The target is the divalent-cation tolerance protein CutA from an unclassified Polaromonas, and the binder is a nanobody of 119 residues.

Target sequence: METSNDFCLLMTSVDSEAAAQALAGGMVEAGLAACVQVVPTTSFYVWKGDSRREAEYLLLAKTRTARVPALEDFIRAHHPYEIPELLQLPVAAGSVGYLAWLREGTRAAPLPPAPVQE

Starting nanobody: EVQLVESGGGVVQPGGSLRLSCAASGFTFSSKNMYWYRQAAGIERELIASISTSGITLYVDSVKGRFTISRDNSENTMYLQMNSLRAEDTGLYYCATPARESVGGEKVWGQGTLVTVSS

Predicted structure:
């Protein structure tokens, strides 16, 4: 196990599997996370005085801490919620090979195509 | 006060095209991310496309390459260009924006516009 401050999980949740897959795929394709796991969940919370029980999909994005600002921007741009869950969990230690893989998968984002010309 | 009004739905043959519009009022349109959802019979509404305040787009796999979302902030209008339509695209199409201060999936919805793709 290697101790490091350079890695984290970023947590968010959405209310549909299609949205979860689109967000997860986008994060990986942009090099913002090396891996994103999607986990079905049930969330309990209060909204405007009413108890809510909602099926959701938890996304666990494995990334470098240095990528979090860009990853946050991506999630804010595409997340279907007004105030999305966005929590950073530091990785205290990881196996050397896995952390090396994480670092390589998040080193730099590709330049996006220029879609705004249309 | 917040209103979203979809239009442009209709009946079209497979392989055809339609352009949907979502007219928005009652909020600062340019400051909100906007979304298209689709609801097929017997299925819950599902997100199909989103567009950010700066025009960054995201599509689910089933429509990627066939549908194009866009917005015109000067007209307070969002669009969905649907090409290469298939029978499985049949359903009610809703535009949406998140409910103010919502921490979950609570939305402001339009009334929906029906798209029917049939041979």

The site on CutA combines a helical face (including A19, A22, L23, F74, A77 and H78), loops (D15 and H79 to I83) and strands (Y45, W47 and R52). Numbering is sequential along each chain and follows no antibody scheme. Every structure and every effect on binding here is computed, not measured.

Each trial edits the parent sequence, meaning the best nanobody so far, which stays in place unless a variant improves on it.

Problem: In trial 1, would L58Q with P98R be a gain or a loss for binding to CutA?

Solution: A predicted loss. In the parent sequence, L58 of CDR2 rests on target A22 and H78, and P98 of CDR3 on target Y81 and E82. The variant cannot be placed reliably. Polar side chains may suit these packing sites poorly, but the two effects cannot be separated.

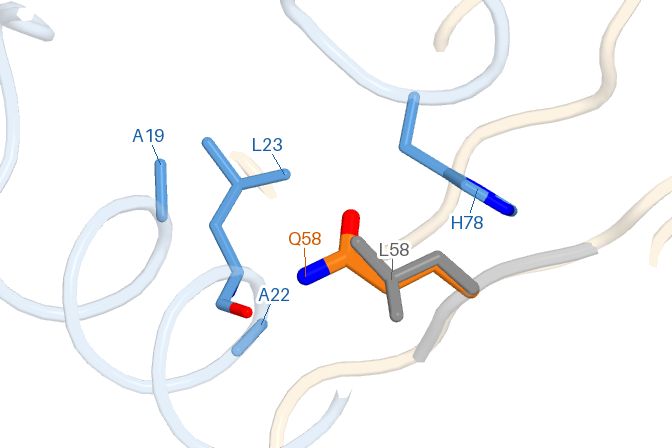
L58Q is overlaid on the parent pose, with the old side chain gray, the new one orange and target A19, A22, L23 and H78 blue. In every panel, a dashed line is a polar contact in that particular model; the discussion ignores those that don't recur across predictions.

Problem: Is complex formation favoured or disfavoured by Y35N with R100Q in trial 2?

Solution: Neither; predicted formation is about the same, so the parent sequence stays. Binder Y35 hydrogen-bonds to the backbone of target H79 and lies against P80, whereas N35 makes no lasting contact. Binder position 100 only grazes CutA either way. The tyrosine's hydrogen bond may therefore be dispensable.

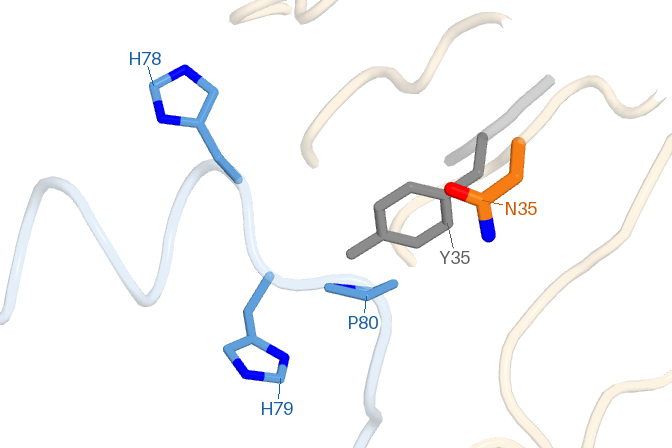
Y35N is shown beside target H78, H79 and P80.

Problem: How do Y35F and A99L change binding in trial 3?

Solution: They boost predicted binding, and both enter the parent sequence. Binder F35 gives up the hydrogen bond but nestles against target H78, H79 and P80, while position 99 still only brushes target W47 and E82. Elsewhere, binder E101 gains a backbone hydrogen bond to target W47, and binder E106 loses its bond to target Y45. Ring packing is a plausible cause, though neither edit is tested alone.

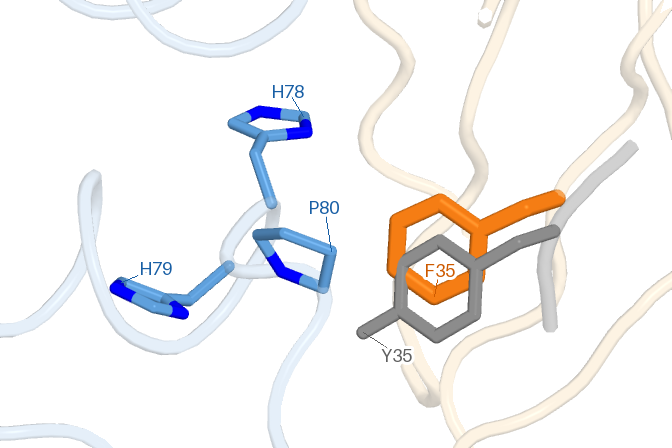
Y35F is shown with target H78, H79 and P80.

Problem: Would S102I, in trial 4, be a gain or a loss?

Solution: A large predicted loss. Binder S102 sits against target W47 and shares a backbone-to-backbone hydrogen bond with target I83. With isoleucine, no dependable binding arrangement emerges. Backbone pairing needs a close approach, which a bulkier side chain may obstruct.

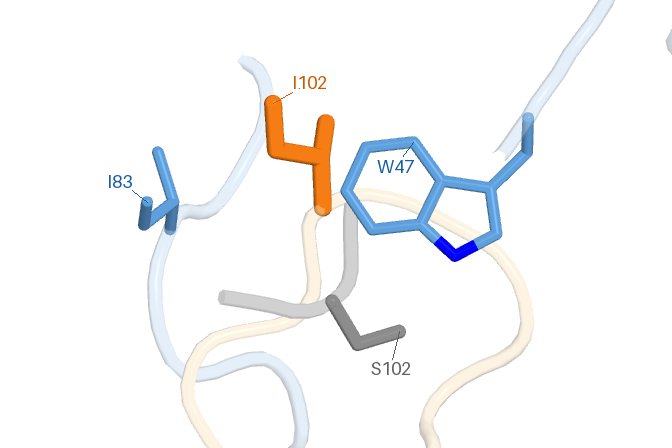
S102I appears next to target W47 and I83.

Problem: Does G105Y favour or disfavour the complex in trial 5?

Solution: It strongly disfavours the modelled complex. Binder G105 only skims target D15 and Y81, and the tyrosine variant's placement is uncertain. Such light contact does not explain the result; perhaps CDR3 needs glycine's small size or backbone freedom here.

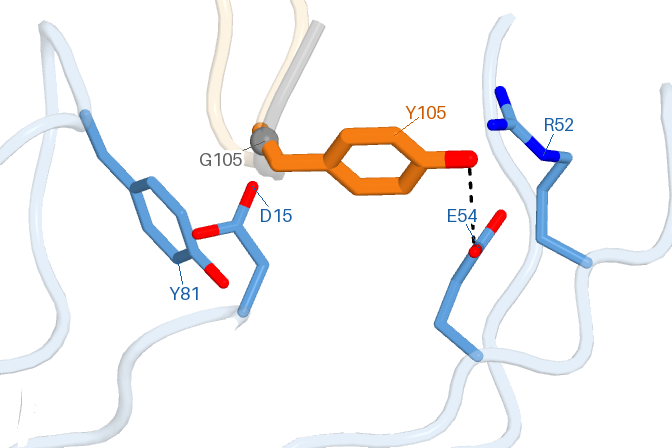
G105Y is drawn among target D15, R52, E54 and Y81.

Problem: What do L58I and E101D do to binding in trial 6?

Solution: They erode predicted binding. Binder I58 keeps leucine's contacts with target A22 and H78 but trades L23 for F74. Binder D101 lacks glutamate's backbone hydrogen bond to target W47 and makes only glancing contacts. Both edits conserve chemical character, so shape or length probably matters at one or both positions.

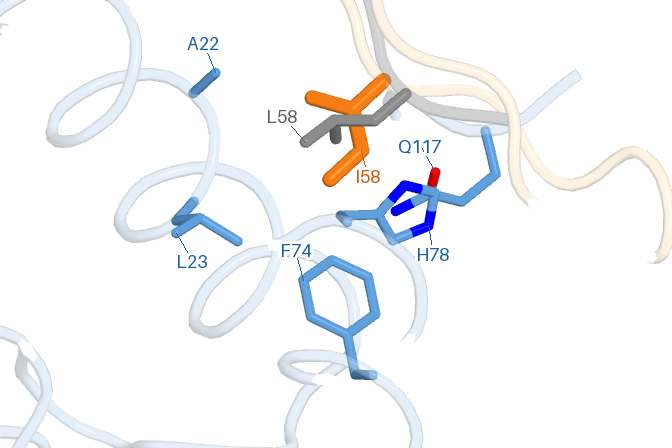
L58I is shown with target A22, L23, F74 and H78.

Problem: In trial 7, is N33L a gain or a loss for binding?

Solution: A large loss is predicted. N33, in the binder's CDR1, hydrogen-bonds to the backbone of target R76 and A77, and the variant finds no convincing position. Leucine is similar in size but has no amide, so the missing hydrogen bonds are the likely cause.

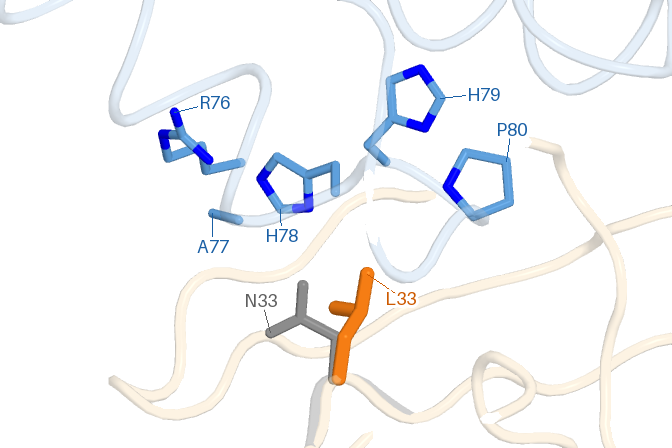
N33L is overlaid on the parent pose beside target R76 to P80.

Problem: Is complex formation favoured or disfavoured by L99I with S102E in trial 8?

Solution: Disfavoured, by prediction. Binder L99 hardly meets the target, whereas S102 lies against target W47 and pairs with the I83 backbone. The variant's contacts cannot be assigned reliably. A larger residue at 102 is again suspect, although L99I may contribute.

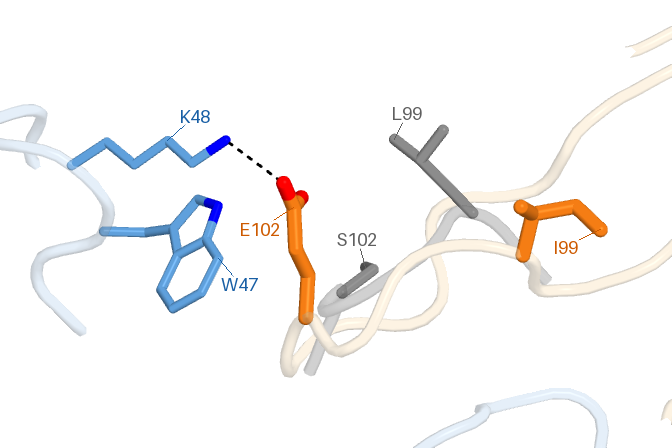
S102E and L99I appear with target W47 and K48.

Problem: How does binding respond to L58A with G104R in trial 9?

Solution: Predicted binding erodes sharply, and no trustworthy pose remains. Binder L58 covers target A22, L23 and H78, while binder G104 passes lightly by target Y45 and Y81. Alanine could leave the helical face uncovered, arginine could crowd CDR3, or both.

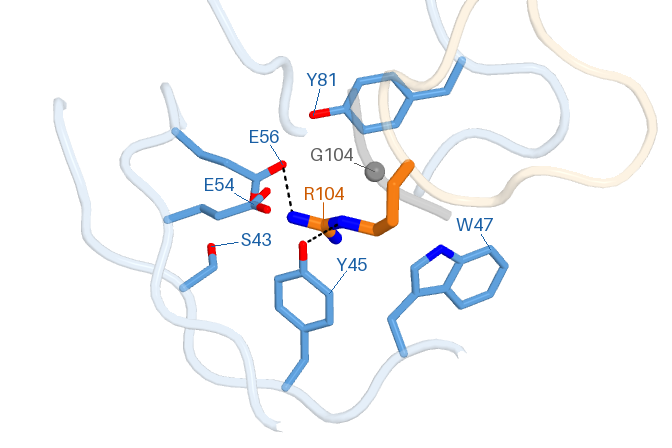
G104R is drawn with target residues including Y45, W47 and Y81.

Problem: Would L58W with S102R be a gain or a loss in trial 10?

Solution: A large predicted loss. The edits alter both the leucine on target A22, L23 and H78 and the serine beside target W47 and I83, and the variant has no well-defined placement. Either larger side chain may exceed the room available.

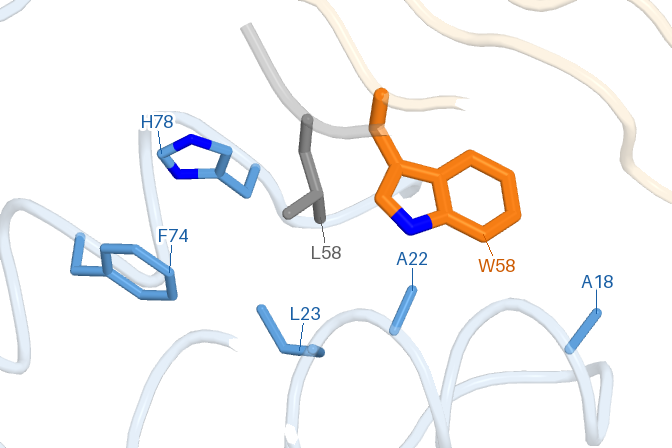
L58W is shown among target A18, A22, L23, F74 and H78.

Problem: In trial 11, do S102G and E106M favour or disfavour the complex?

Solution: Neither; the prediction hardly moves, and the edits are not kept. Binder G102 loses serine's packing against target W47 but retains the backbone bond to I83. Binder M106 still meets target W47 and replaces the salt bridge to R52 with packing, while binder E101 gains a salt bridge to target K48. Position 102 seems to tolerate shrinking, although the edits could be offsetting each other.

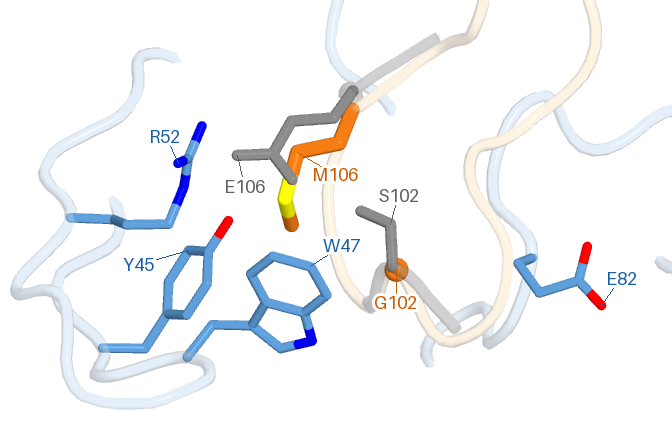
E106M and S102G appear with target Y45, W47, R52 and E82.

Problem: How does K107R change binding in trial 12?

Solution: It boosts predicted binding and joins the parent sequence. Both lysine and arginine at this CDR3 position form a salt bridge with target D15, and binder E101 loses its backbone bond to target W47. The contacts thus do not explain the gain, though arginine's broad guanidinium group may meet the aspartate with better geometry.

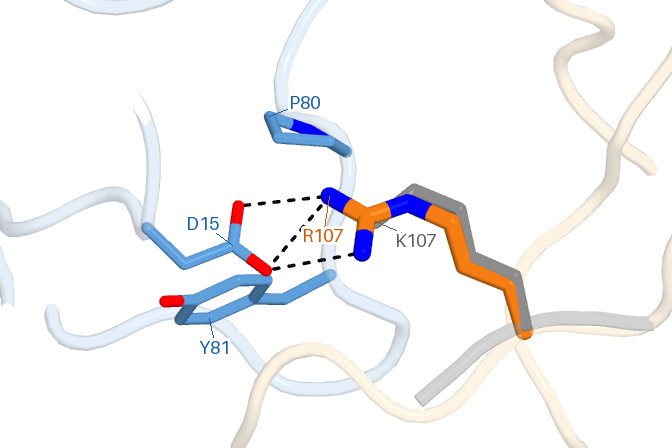
K107R is shown with target D15, P80 and Y81.

Problem: Would I56A with V103I, in trial 13, be a gain or a loss?

Solution: A large predicted gain, and both edits are carried forward. In CDR2, A56 largely withdraws from target H78, while neighbouring L58 adds contact with target F74. In CDR3, I103 meets target Y45, W47 and I83 as valine does, while binder S102 and E106 no longer rest on W47. Isoleucine may fill this hydrophobic patch more fully, and alanine may let L58 settle, but their shares are unknown.

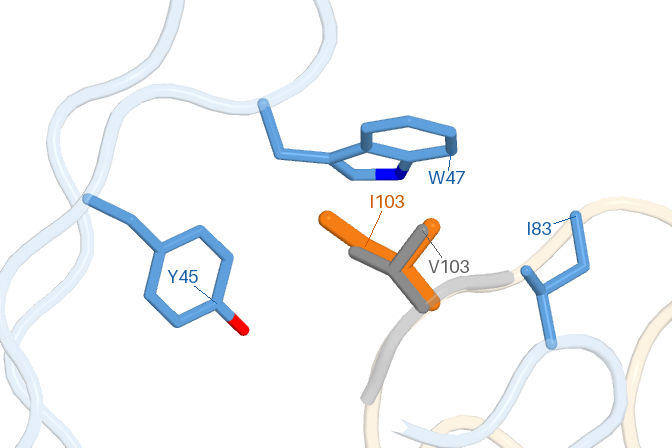
V103I is drawn with target Y45, W47 and I83.

Problem: Is complex formation favoured or disfavoured by F35Y with L58A in trial 14?

Solution: Strongly disfavoured in the prediction. Binder F35 lies along target H78 to P80, and binder L58 spans target A22, L23, F74 and H78; the variant cannot be positioned with confidence. Since the starting nanobody accommodates Y35, shortening L58 is the likelier cause, though it is not isolated.

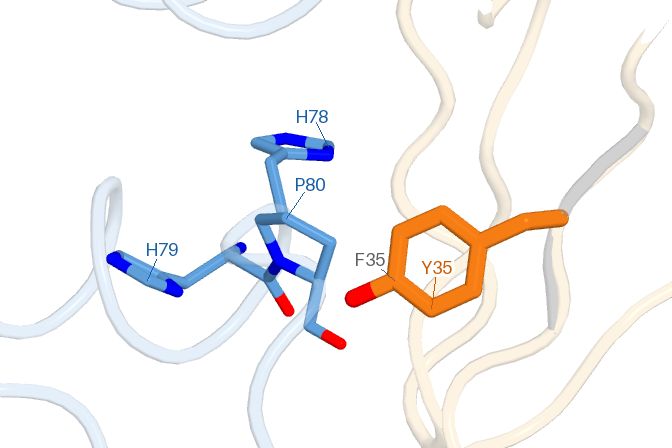
F35Y is overlaid on the parent pose near target H78, H79 and P80.

Problem: What do S52D and S102R do to binding in trial 15?

Solution: They severely erode predicted binding. Binder position 52 stays against target A77, but R102 loses the backbone bond to target I83 and the nanobody shifts. Binder L99 gains backbone bonds to target P80 and E82 and takes over contact with Y81 from binder P98, while binder I103 leaves target W47 and I83. The new bonds apparently cannot repay the disruption of CDR3.

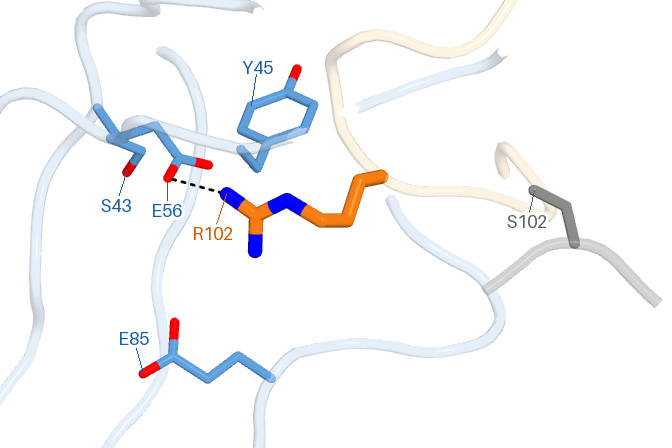
S102R is shown with target S43, Y45, E56 and E85, the parent overlaid on the variant's pose.

Problem: In trial 16, would L58W with G104I be a gain or a loss?

Solution: A large computed loss. Of leucine's partners on the target, W58 keeps only A22, and binder S50 loses a hydrogen bond to target H78. Binder I104 now leans on target Y45 and W47, binder I103 loses Y45, and binder E106 moves from target R52 to K48 and W47. Added bulk at either site may displace neighbours that already fit.

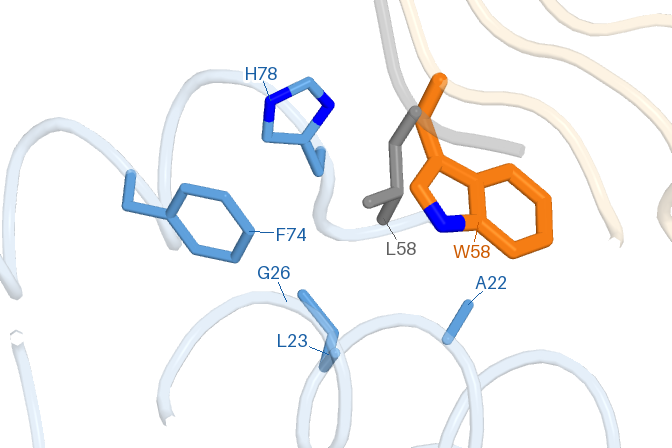
L58W appears among target A22, L23, G26, F74 and H78.

Problem: Do S102R and G105N favour or disfavour the complex in trial 17?

Solution: They strongly disfavour the modelled complex. Binder N105 turns glycine's faint contacts into a hydrogen bond with target D15 and packing against Y81. Binder R102 touches target I83 but loses the backbone bond, and binder I103 leaves target Y45. As in trial 15, added contacts do not seem to make up for those lost.

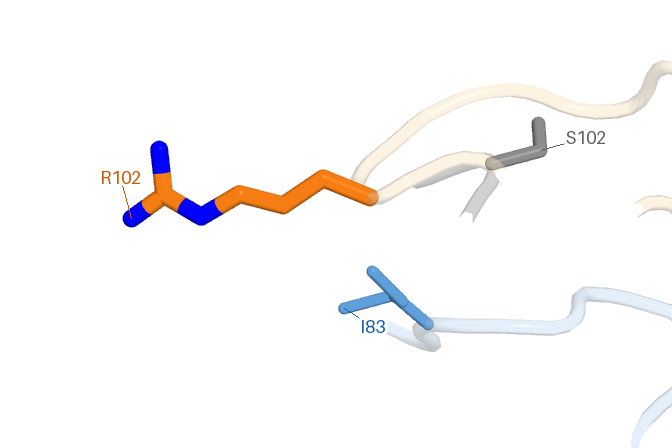
S102R is shown beside target I83, the parent overlaid on the variant's pose.

Problem: How do L58S and P98I change binding in trial 18?

Solution: They greatly erode predicted binding, leaving no reliable pose. A small polar serine probably cannot replace leucine across target A22, L23, F74 and H78. Isoleucine lacks the ring that may hold CDR3 in shape against target Y81 and E82. Either edit could be responsible.

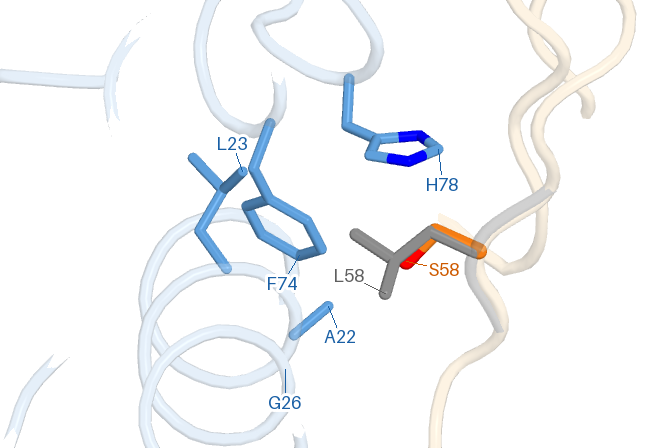
L58S is overlaid on the parent pose with target A22, L23, G26, F74 and H78.

Problem: Would P98H be a gain or a loss in trial 19?

Solution: A large predicted loss. Binder H98 keeps proline's contacts with target Y81 and E82 and adds packing and a hydrogen bond at P80. Around it, however, binder N33 loses its bond to target A77, binder F35 leaves target H78, and binder E106 swaps target R52 for K48. Proline's compact, rigid ring may keep the surrounding interface aligned.

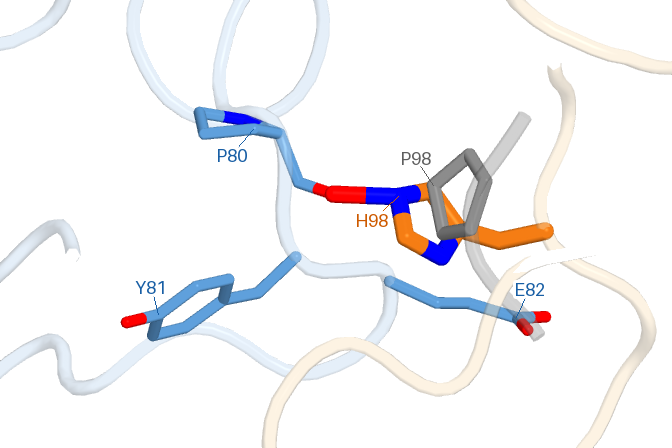
P98H is drawn with target P80, Y81 and E82.

The best design overall is the variant from trial 13, carrying Y35F, I56A, A99L, V103I and K107R. Its interface is modelled with confidence, and its predicted binding is far better than the starting nanobody's.

Final nanobody: EVQLVESGGGVVQPGGSLRLSCAASGFTFSSKNMFWYRQAAGIERELIASISTSGATLYVDSVKGRFTISRDNSENTMYLQMNSLRAEDTGLYYCATPLRESIGGERVWGQGTLVTVSS

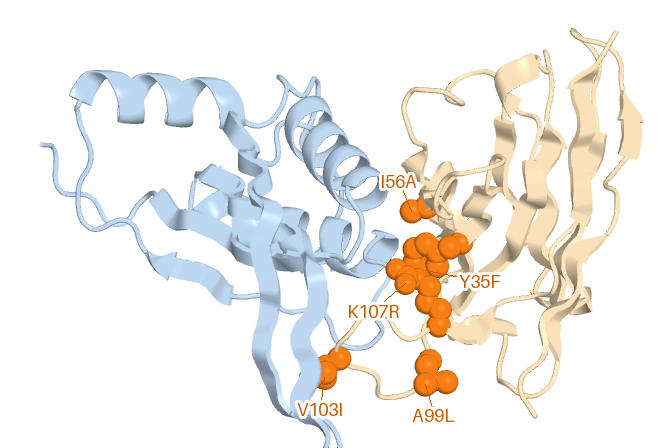
The whole final complex shows CutA in pale blue and the nanobody in pale orange, with side chains that differ from the start as orange spheres.

On CutA's helical face, the predictions favour leucine at binder position 58, covering target A22, L23, F74 and H78. Every replacement fares worse, though always alongside a second edit. Nearby, they favour an amide at binder 33 for the backbone of target R76 and A77, phenylalanine at 35 against target H78 to P80, and a small residue at 56, with binder S50 hydrogen-bonding to target H78.

In CDR3, they favour proline at 98, a small residue at 102 that preserves backbone pairing with target I83, isoleucine at 103 for the patch of target Y45, W47 and I83, and arginine at 107 opposite target D15. Support for F35, A56 and I103 comes from paired edits. Further salt bridges join binder K32, K64 and E106 to target E82, E29 and R52, respectively.

The predictions argue against bulk at binder 102 or at glycines 104 and 105, against a hydrophobic replacement for N33, and against exchanging L58 or P98. An added contact is expected to help little if it disturbs the packing and backbone bonds already in place.